# Designing a minibinder for a Bacteroidota methionine aminopeptidase

The target is a methionine aminopeptidase from Bacteroidota, an enzyme that removes the initial methionine from new proteins.

Target sequence: MAVGEIILKTEEEIELIRESSLLVGKTLGLVSQHIAPGANTLKLDSLAEEFIRDNGGIPAFKNYQSSPDSDPFPFSLCISINEEVVHGMAGENKHLEAGDIVSVDCGVLMNGFFGDSAYTFGVGQVNSKKQRLMKVTEASLYKGLQVAKDGATIGDLSNAIQQHAELHGYSIVREMVGHGIGRSLHEPPEVPNFGRRRSGLKLKEGMVIAVEPMVNLGKRRIKFSDDGWTVLTSDNLPSAHYEHTVVIRKDSCEILSSHEYIIKNNAG

The site is mostly loops, around a short strand from Ile222 to Phe224. It mixes aromatic residues (Phe194, Phe224, Trp229) with basic ones (Arg174, Arg220, Arg221) and acidic ones (Glu175, Glu190, Asp226). The 76-residue binder meets it with its second and third helices and the loop between them.

Starting binder: MITIEEKIKKAFKFLLKEIKKFAKDDDEFIELLRLLQEKMRKLIERYAGNKKLQDAINELINELDDAEEELEKREK

Predicted complex (target, then binder):
Amino acid sequence: MAVGEIILKTEEEIELIRESSLLVGKTLGLVSQHIAPGANTLKLDSLAEEFIRDNGGIPAFKNYQSSPDSDPFPFSLCISINEEVVHGMAGENKHLEAGDIVSVDCGVLMNGFFGDSAYTFGVGQVNSKKQRLMKVTEASLYKGLQVAKDGATIGDLSNAIQQHAELHGYSIVREMVGHGIGRSLHEPPEVPNFGRRRSGLKLKEGMVIAVEPMVNLGKRRIKFSDDGWTVLTSDNLPSAHYEHTVVIRKDSCEILSSHEYIIKNNAG
Amino acid sequence: MITIEEKIKKAFKFLLKEIKKFAKDDDEFIELLRLLQEKMRKLIERYAGNKKLQDAINELINELDDAEEELEKREK
Repeated sequence: MAVGEIILKTEEEIELIRESSLLVGKTLGLVSQHIAPGANTLKLDSLAEEFIRDNGGIPAFKNYQSSPDSDPFPFSLCISINEEVVHGMAGENKHLEAGDIVSVDCGVLMNGFFGDSAYTFGVGQVNSKKQRLMKVTEASLYKGLQVAKDGATIGDLSNAIQQHAELHGYSIVREMVGHGIGRSLHEPPEVPNFGRRRSGLKLKEGMVIAVEPMVNLGKRRIKFSDDGWTVLTSDNLPSAHYEHTVVIRKDSCEILSSHEYIIKNNAG
Repeated sequence: MITIEEKIKKAFKFLLKEIKKFAKDDDEFIELLRLLQEKMRKLIERYAGNKKLQDAINELINELDDAEEELEKREK
């Protein structure tokens, strides 16, 4: 079985991916204004969907169907609370509570190109263990991005993520990985959050990838919810998720998505 | 009565046993396990939204992980 073809993007295509990725960032920014104890996840999802559509985008996750044998995903956001690693489902009776951490993942299709990004929020006052998990997970993303450039390998990037998280006593989810992105939401290559240095595919200028560590407070193993989508930690301890869409450049990577629109509340 | 999932698990366990016999050493077997883990991750993604298939595939991944962890703990 041949590995899928790696697609290098032109500068024009990169600009279209940047536009989709910035709408994702603005959507995360809007959502951040509504993260509070008591917030209803279905209302958060509806707010994001309306914003995406009003700004010329299509919510990439809504009605996403990975195969004909799978139920389509019914929401515009993945909203994953505490032990929910990824693919968390909004619900009419599902509310955020003080002390929660919540990972929000958002994808947008705009002008034929996808952007994808995620951020983990604290809800009200969050205990120190959860705060540290979020900080380390976010830092692990940037440790990976620091080594991503033309000529580096996927393993260099993946190992940098893994080393940072594991150095701090956390574990890396292995079953879900980052990916190439462009005209398809998911395309080659896979971008694991674990690996050995100098292994795997060499990165080339013009490659666009989503890098998305998922880091567990406890052990790395996962299980699946009865809802068919939500991924849970097997030990029910918290997980955090951060993601950027980036393009590989000669001496670095360039981040196309943005967390700069996120409102960080001073009261917590 | 044996379900399709049970038949696949039995075939998979047999395959792992045979691959272990042909691996030159523990390092080669671990590399083969990692290749299988990569294939199983692709199936997890493909069948997102289908709990029954995801549970079955995850069980196979757990068996691969158990085998890898056992070998990494030995002094070989």

All structures and binding effects described here are computed, not measured. Each round changes the binder and compares it with the reference, the best design so far, which is initially the starting sequence.

## Round 1: D65S

Q: Binder Asp65, in helix 3, forms a salt bridge with target Arg220 but lies near the like-charged Glu175. Is D65S likely to gain or lose affinity?

A: It is predicted to lose affinity. Serine only grazes target Arg174 and Arg220, which suggests that the salt bridge is worth more than the repulsion costs.

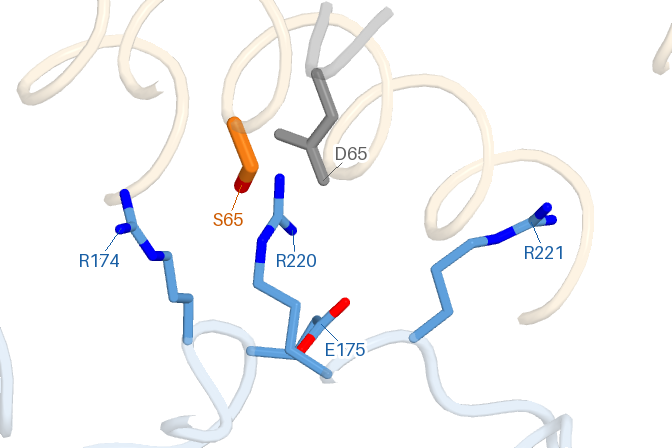
D65S near target Arg174, Glu175, Arg220 and Arg221, with the old side chain gray, the new one orange and target residues blue. These views use one predicted model apiece and draw its polar contacts as dashes; only those that persist from model to model count as bonds in the text.

## Round 2: R41F/Q54E

Q: Binder Arg41, in helix 2, rests against target Glu175 and Phe194, while Gln54, in helix 3, lies on target Phe224. Should R41F/Q54E be considered a gain-of-binding variant?

A: No, predicted binding falls sharply, and no reliable bound structure emerges. Removing a positive charge beside an acid could hurt, as could placing a negative one against an aromatic ring. The pair does not separate these effects.

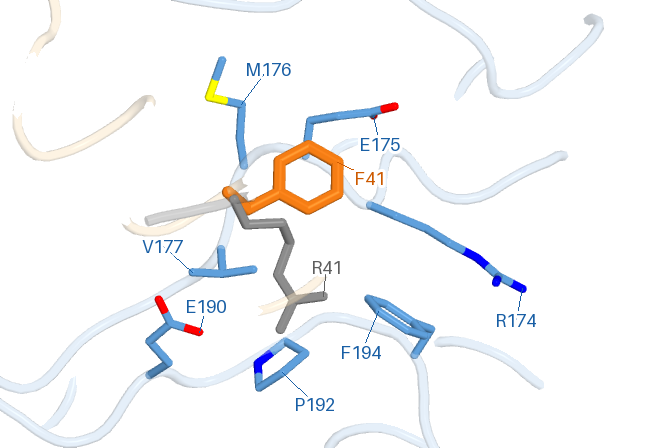
R41F, overlaid on the reference's pose, near target Glu175, Glu190 and Phe194.

## Round 3: N62W

Q: Binder Asn62, in helix 3, only brushes target Arg221. True or false: N62W would boost affinity.

A: False; predicted affinity goes down. Tryptophan hydrogen-bonds to target Glu175 and lies against it and Arg221, but the binder shifts and its Arg41 leaves Glu175. The large ring may make its contacts at the expense of the overall fit.

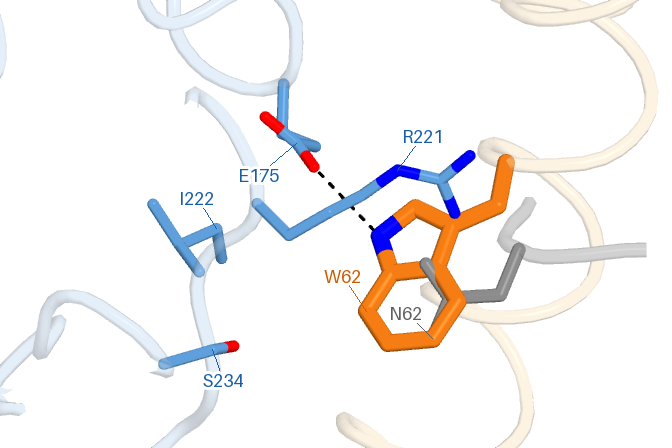
N62W beside target Glu175, Arg221 and Ile222.

## Round 4: A48S

Q: Binder Ala48, in the connecting loop, sits against target Trp229 and makes backbone hydrogen bonds to Ser66 and Ser70. Could A48S cost the binder some grip?

A: Yes, the modelled grip loosens greatly. Serine still touches Trp229, but those hydrogen bonds disappear and the binder moves. This spot probably suits a small nonpolar group better than a hydroxyl.

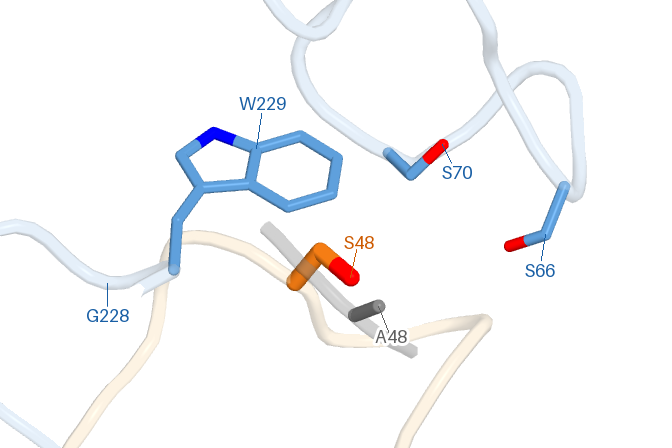
A48S among target Ser66, Ser70, Gly228 and Trp229.

## Round 5: E38Y/E45K

Q: Binder Glu38 and Glu45, in helix 2, both lie near the like-charged target Glu190. Is E38Y/E45K likely to gain or lose affinity?

A: A large loss is predicted, with no dependable placement on the target. Relieving repulsion would ordinarily help, so the contacts do not explain this result, and neither change can be singled out.

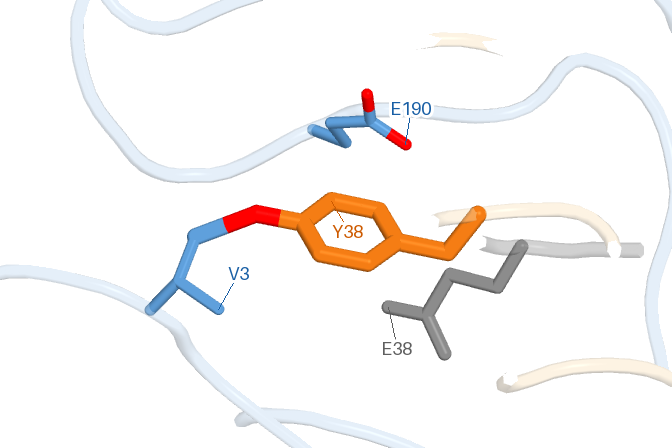
E38Y near target Val3 and Glu190.

## Round 6: R41D/K51R

Q: Binder Arg41 touches target Glu175 and Phe194. Binder Lys51, in helix 3, hydrogen-bonds to the backbone of target Phe224, lies along Ser225 and forms a salt bridge with Asp226. Does R41D/K51R count as a gain of binding?

A: No, computed binding is far weaker, and the binder's position is uncertain. Aspartate would bring negative charge toward target Glu175 and Glu190, while arginine's broader tip might not fit where lysine does. Either could be responsible.

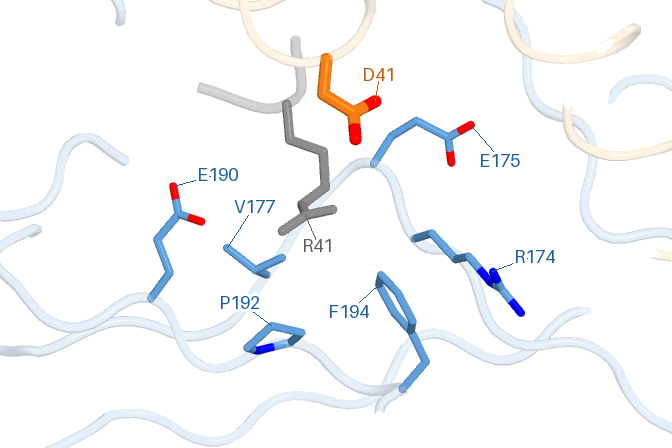
R41D near target Glu175, Glu190 and Phe194.

## Round 7: K51M

Q: Binder Lys51 engages the target from Phe224 to Asp226. True or false: K51M alone would raise affinity.

A: False; predicted affinity drops steeply, and no convincing complex forms. Methionine is similar in length but can provide neither the salt bridge nor the hydrogen bond to the target's backbone. Lysine's charged tip therefore appears to be an anchor.

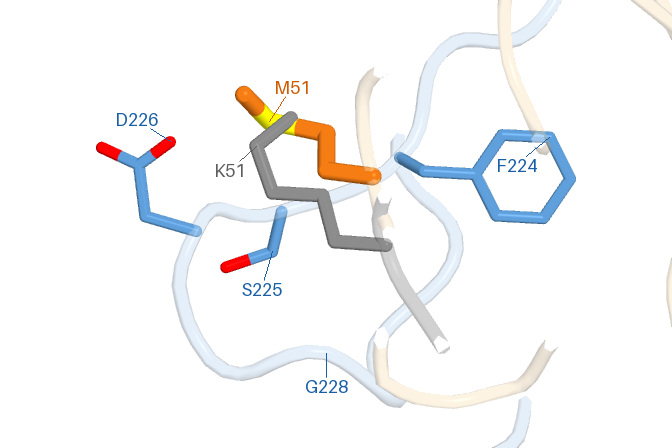
K51M beside target Phe224, Ser225 and Asp226.

## Round 8: R41M/N58L

Q: Binder Arg41 lies against target Glu175 and Phe194. Binder Asn58, in helix 3, hydrogen-bonds to the backbone of target Ile222 and touches Phe224. Could R41M/N58L weaken the grip?

A: Yes, the predicted grip loosens. Methionine contacts target Glu175 and Met176, and leucine lies along Ile222, Lys223 and Phe224. This nonpolar packing may not repay the lost charge and hydrogen bond, though their shares are unknown.

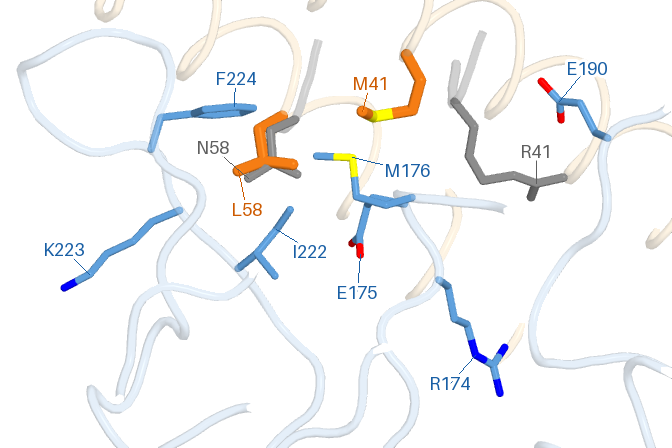
N58L and R41M with target Glu175, Met176, Ile222, Lys223 and Phe224.

## Round 9: I30L

Q: Binder Ile30, in helix 2, has no lasting contact with the target. Is I30L likely to gain or lose affinity?

A: It is predicted to gain affinity and becomes the reference. Leucine makes no lasting contact either, so the interface offers no explanation. Its greater preference for helices may help steady the binder.

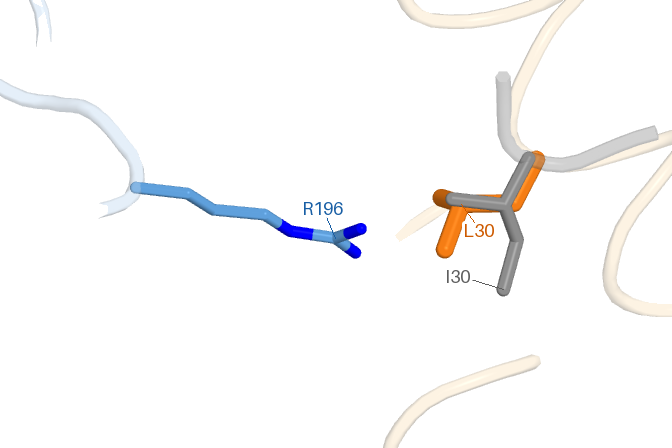
I30L with target Arg196.

## Round 10: I2L/Q54L

Q: Binder Ile2, near the start of the chain, makes no persistent target contact, while Gln54 lies on target Phe224. Should I2L/Q54L be considered a gain-of-binding variant?

A: Yes, it gains predicted binding, and both changes join I30L in the reference. Leu2 stays out of the interface, while Leu54 contacts target Phe224 and Gly228. Binder Arg41 and Lys42 also gain salt bridges to target Glu190, though Asn58 loses its hydrogen bond. Nonpolar packing on the aromatic ring is a plausible cause, but Q54L is not tested alone.

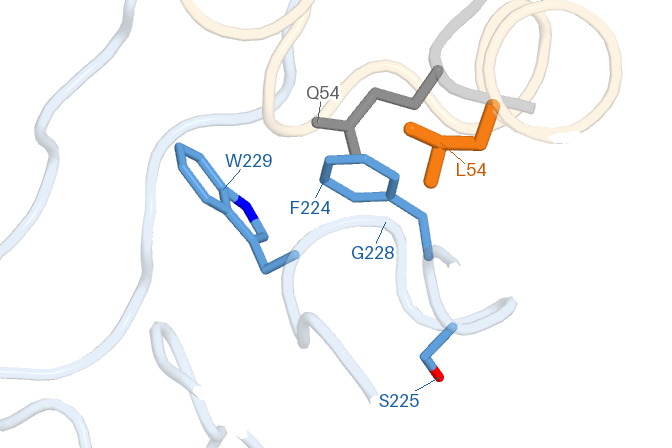
Q54L near target Phe224, Gly228 and Trp229.

## Round 11: I61F/E69M

Q: In the reference's third helix, Ile61 touches target Phe224 and Glu69 forms a salt bridge with target Arg221. True or false: I61F/E69M would boost affinity.

A: True, predicted affinity goes up, and both changes are carried into the reference. Phe61 lies against target Arg174 and Glu175, and Met69 against Arg220. Long charged side chains have nonpolar stems, and covering these may outweigh the lost salt bridge. The credit belongs to the pair.

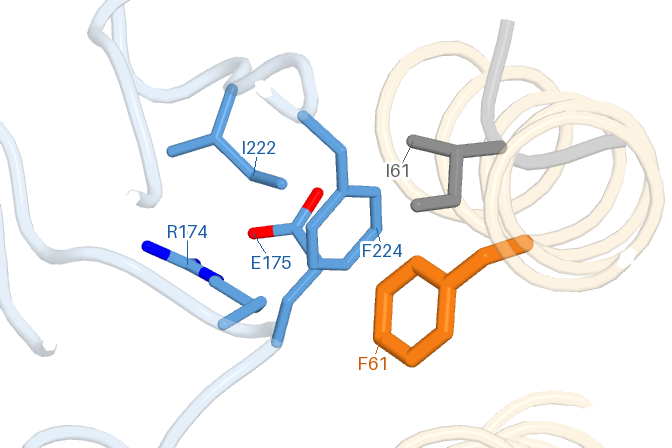
I61F among target Arg174, Glu175, Ile222 and Phe224.

## Round 12: E38H/L54Y

Q: Binder Glu38 now touches target Glu190 despite their matching charges, and Leu54 rests on target Phe224. Could E38H/L54Y cost some grip?

A: Yes, the computed grip is much looser. Histidine hydrogen-bonds to target Glu190 and touches Met1, and tyrosine still meets Phe224. Elsewhere, binder Arg34 leaves target Phe194 and binder Glu45 no longer rests on Ser66. The rings may disturb the fit, but the contacts do not readily account for so large a loss.

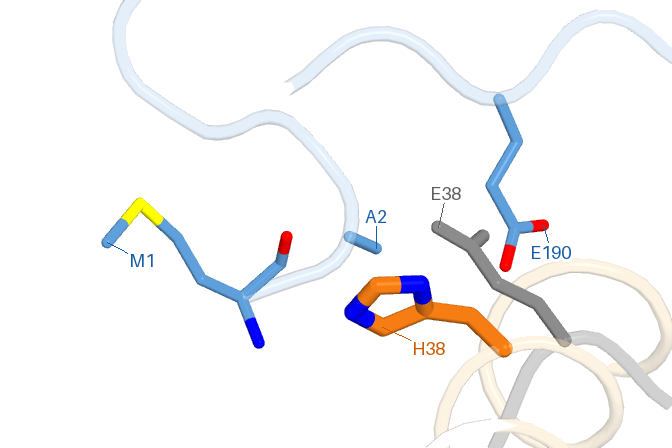
E38H near target Met1, Ala2 and Glu190.

## Round 13: L35P/R41A

Q: Binder Leu35, in helix 2, has no regular target contact. Binder Arg41 now hydrogen-bonds to the backbone of target Arg174, touches Glu175 and Val177, and forms a salt bridge with Glu190. Is L35P/R41A likely to gain or lose affinity?

A: It is expected to lose a great deal. Alanine keeps only the Val177 contact, and proline, also without a target contact, may distort the helix. Both the lost polar interactions and the proline could contribute.

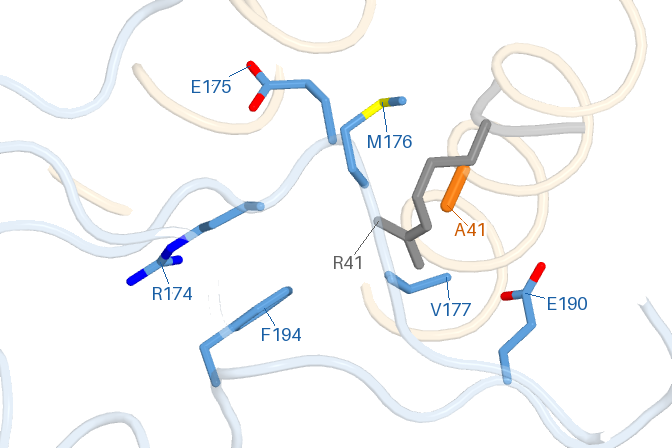
R41A among target Arg174, Glu175, Val177 and Glu190.

## Round 14: K51L/E72N

Q: Binder Lys51 still bonds to the backbone of target Phe224 and to Asp226. Binder Glu72, in helix 3, forms salt bridges with target Arg174 and Arg220. Would K51L/E72N be a gain-of-binding variant?

A: No, it loses predicted binding. Leucine touches Phe224 and Asp226 without the polar bonds, and asparagine loses steady contact with the target. This fits a need for lysine at 51, though Glu72 may matter too. Why this pair fares less badly than K51M did against its reference is unclear.

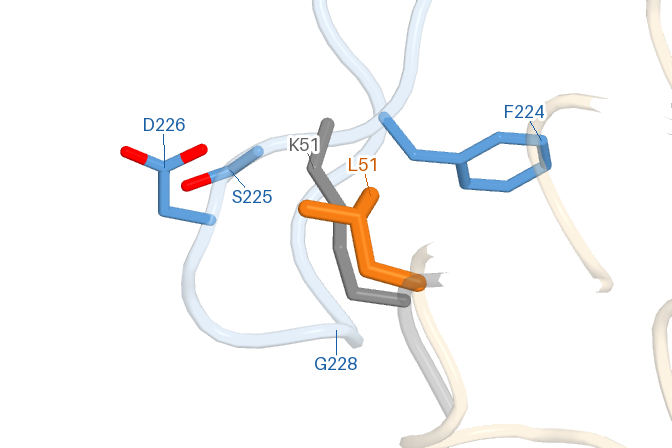
K51L beside target Phe224, Ser225 and Asp226.

## The final design

The best design is the one from round 11, carrying I2L/I30L/Q54L/I61F/E69M. It is predicted to bind far better than the start, and its interface is modelled with confidence.

Final binder: MLTIEEKIKKAFKFLLKEIKKFAKDDDEFLELLRLLQEKMRKLIERYAGNKKLLDAINELFNELDDAEMELEKREK

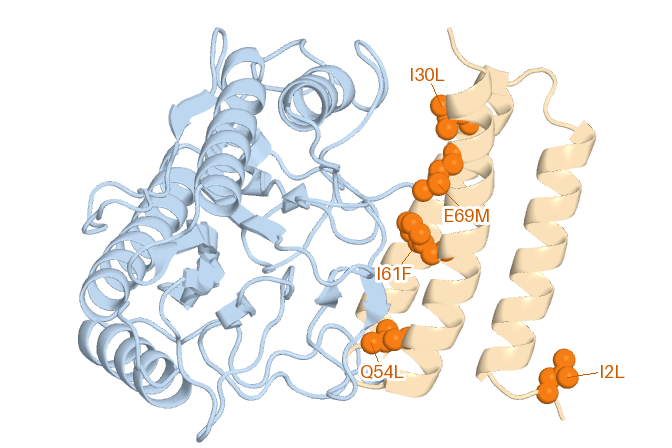
The final complex, with the target pale blue, the binder pale orange and side chains that differ from the start as orange spheres.

## What this target wants from a binder

The predictions favor polar anchors with nonpolar packing between them. The clearest evidence comes from single changes: the binder does best with lysine at 51 for target Asp226 and the Phe224 backbone, alanine at 48 against target Trp229, and aspartate at 65 facing target Arg220. Leucine at 30 helps without a steady contact.

Paired changes give less certain support to binder Arg41 near target Glu190, Asn58 along the strand and Glu72 by target Arg174 and Arg220. They also favor binder Leu54 on target Phe224, with Phe61 and Met69 covering the target's arginine-rich patch.

The predictions argue against removing the charge at binder positions 51 or 65, adding a hydroxyl at 48 or putting tryptophan at 62. More tentatively, they discourage replacing Arg41, placing rings at 38 or introducing proline into helix 2. Relieving a like-charge contact or adding a new contact does not by itself ensure better predicted binding.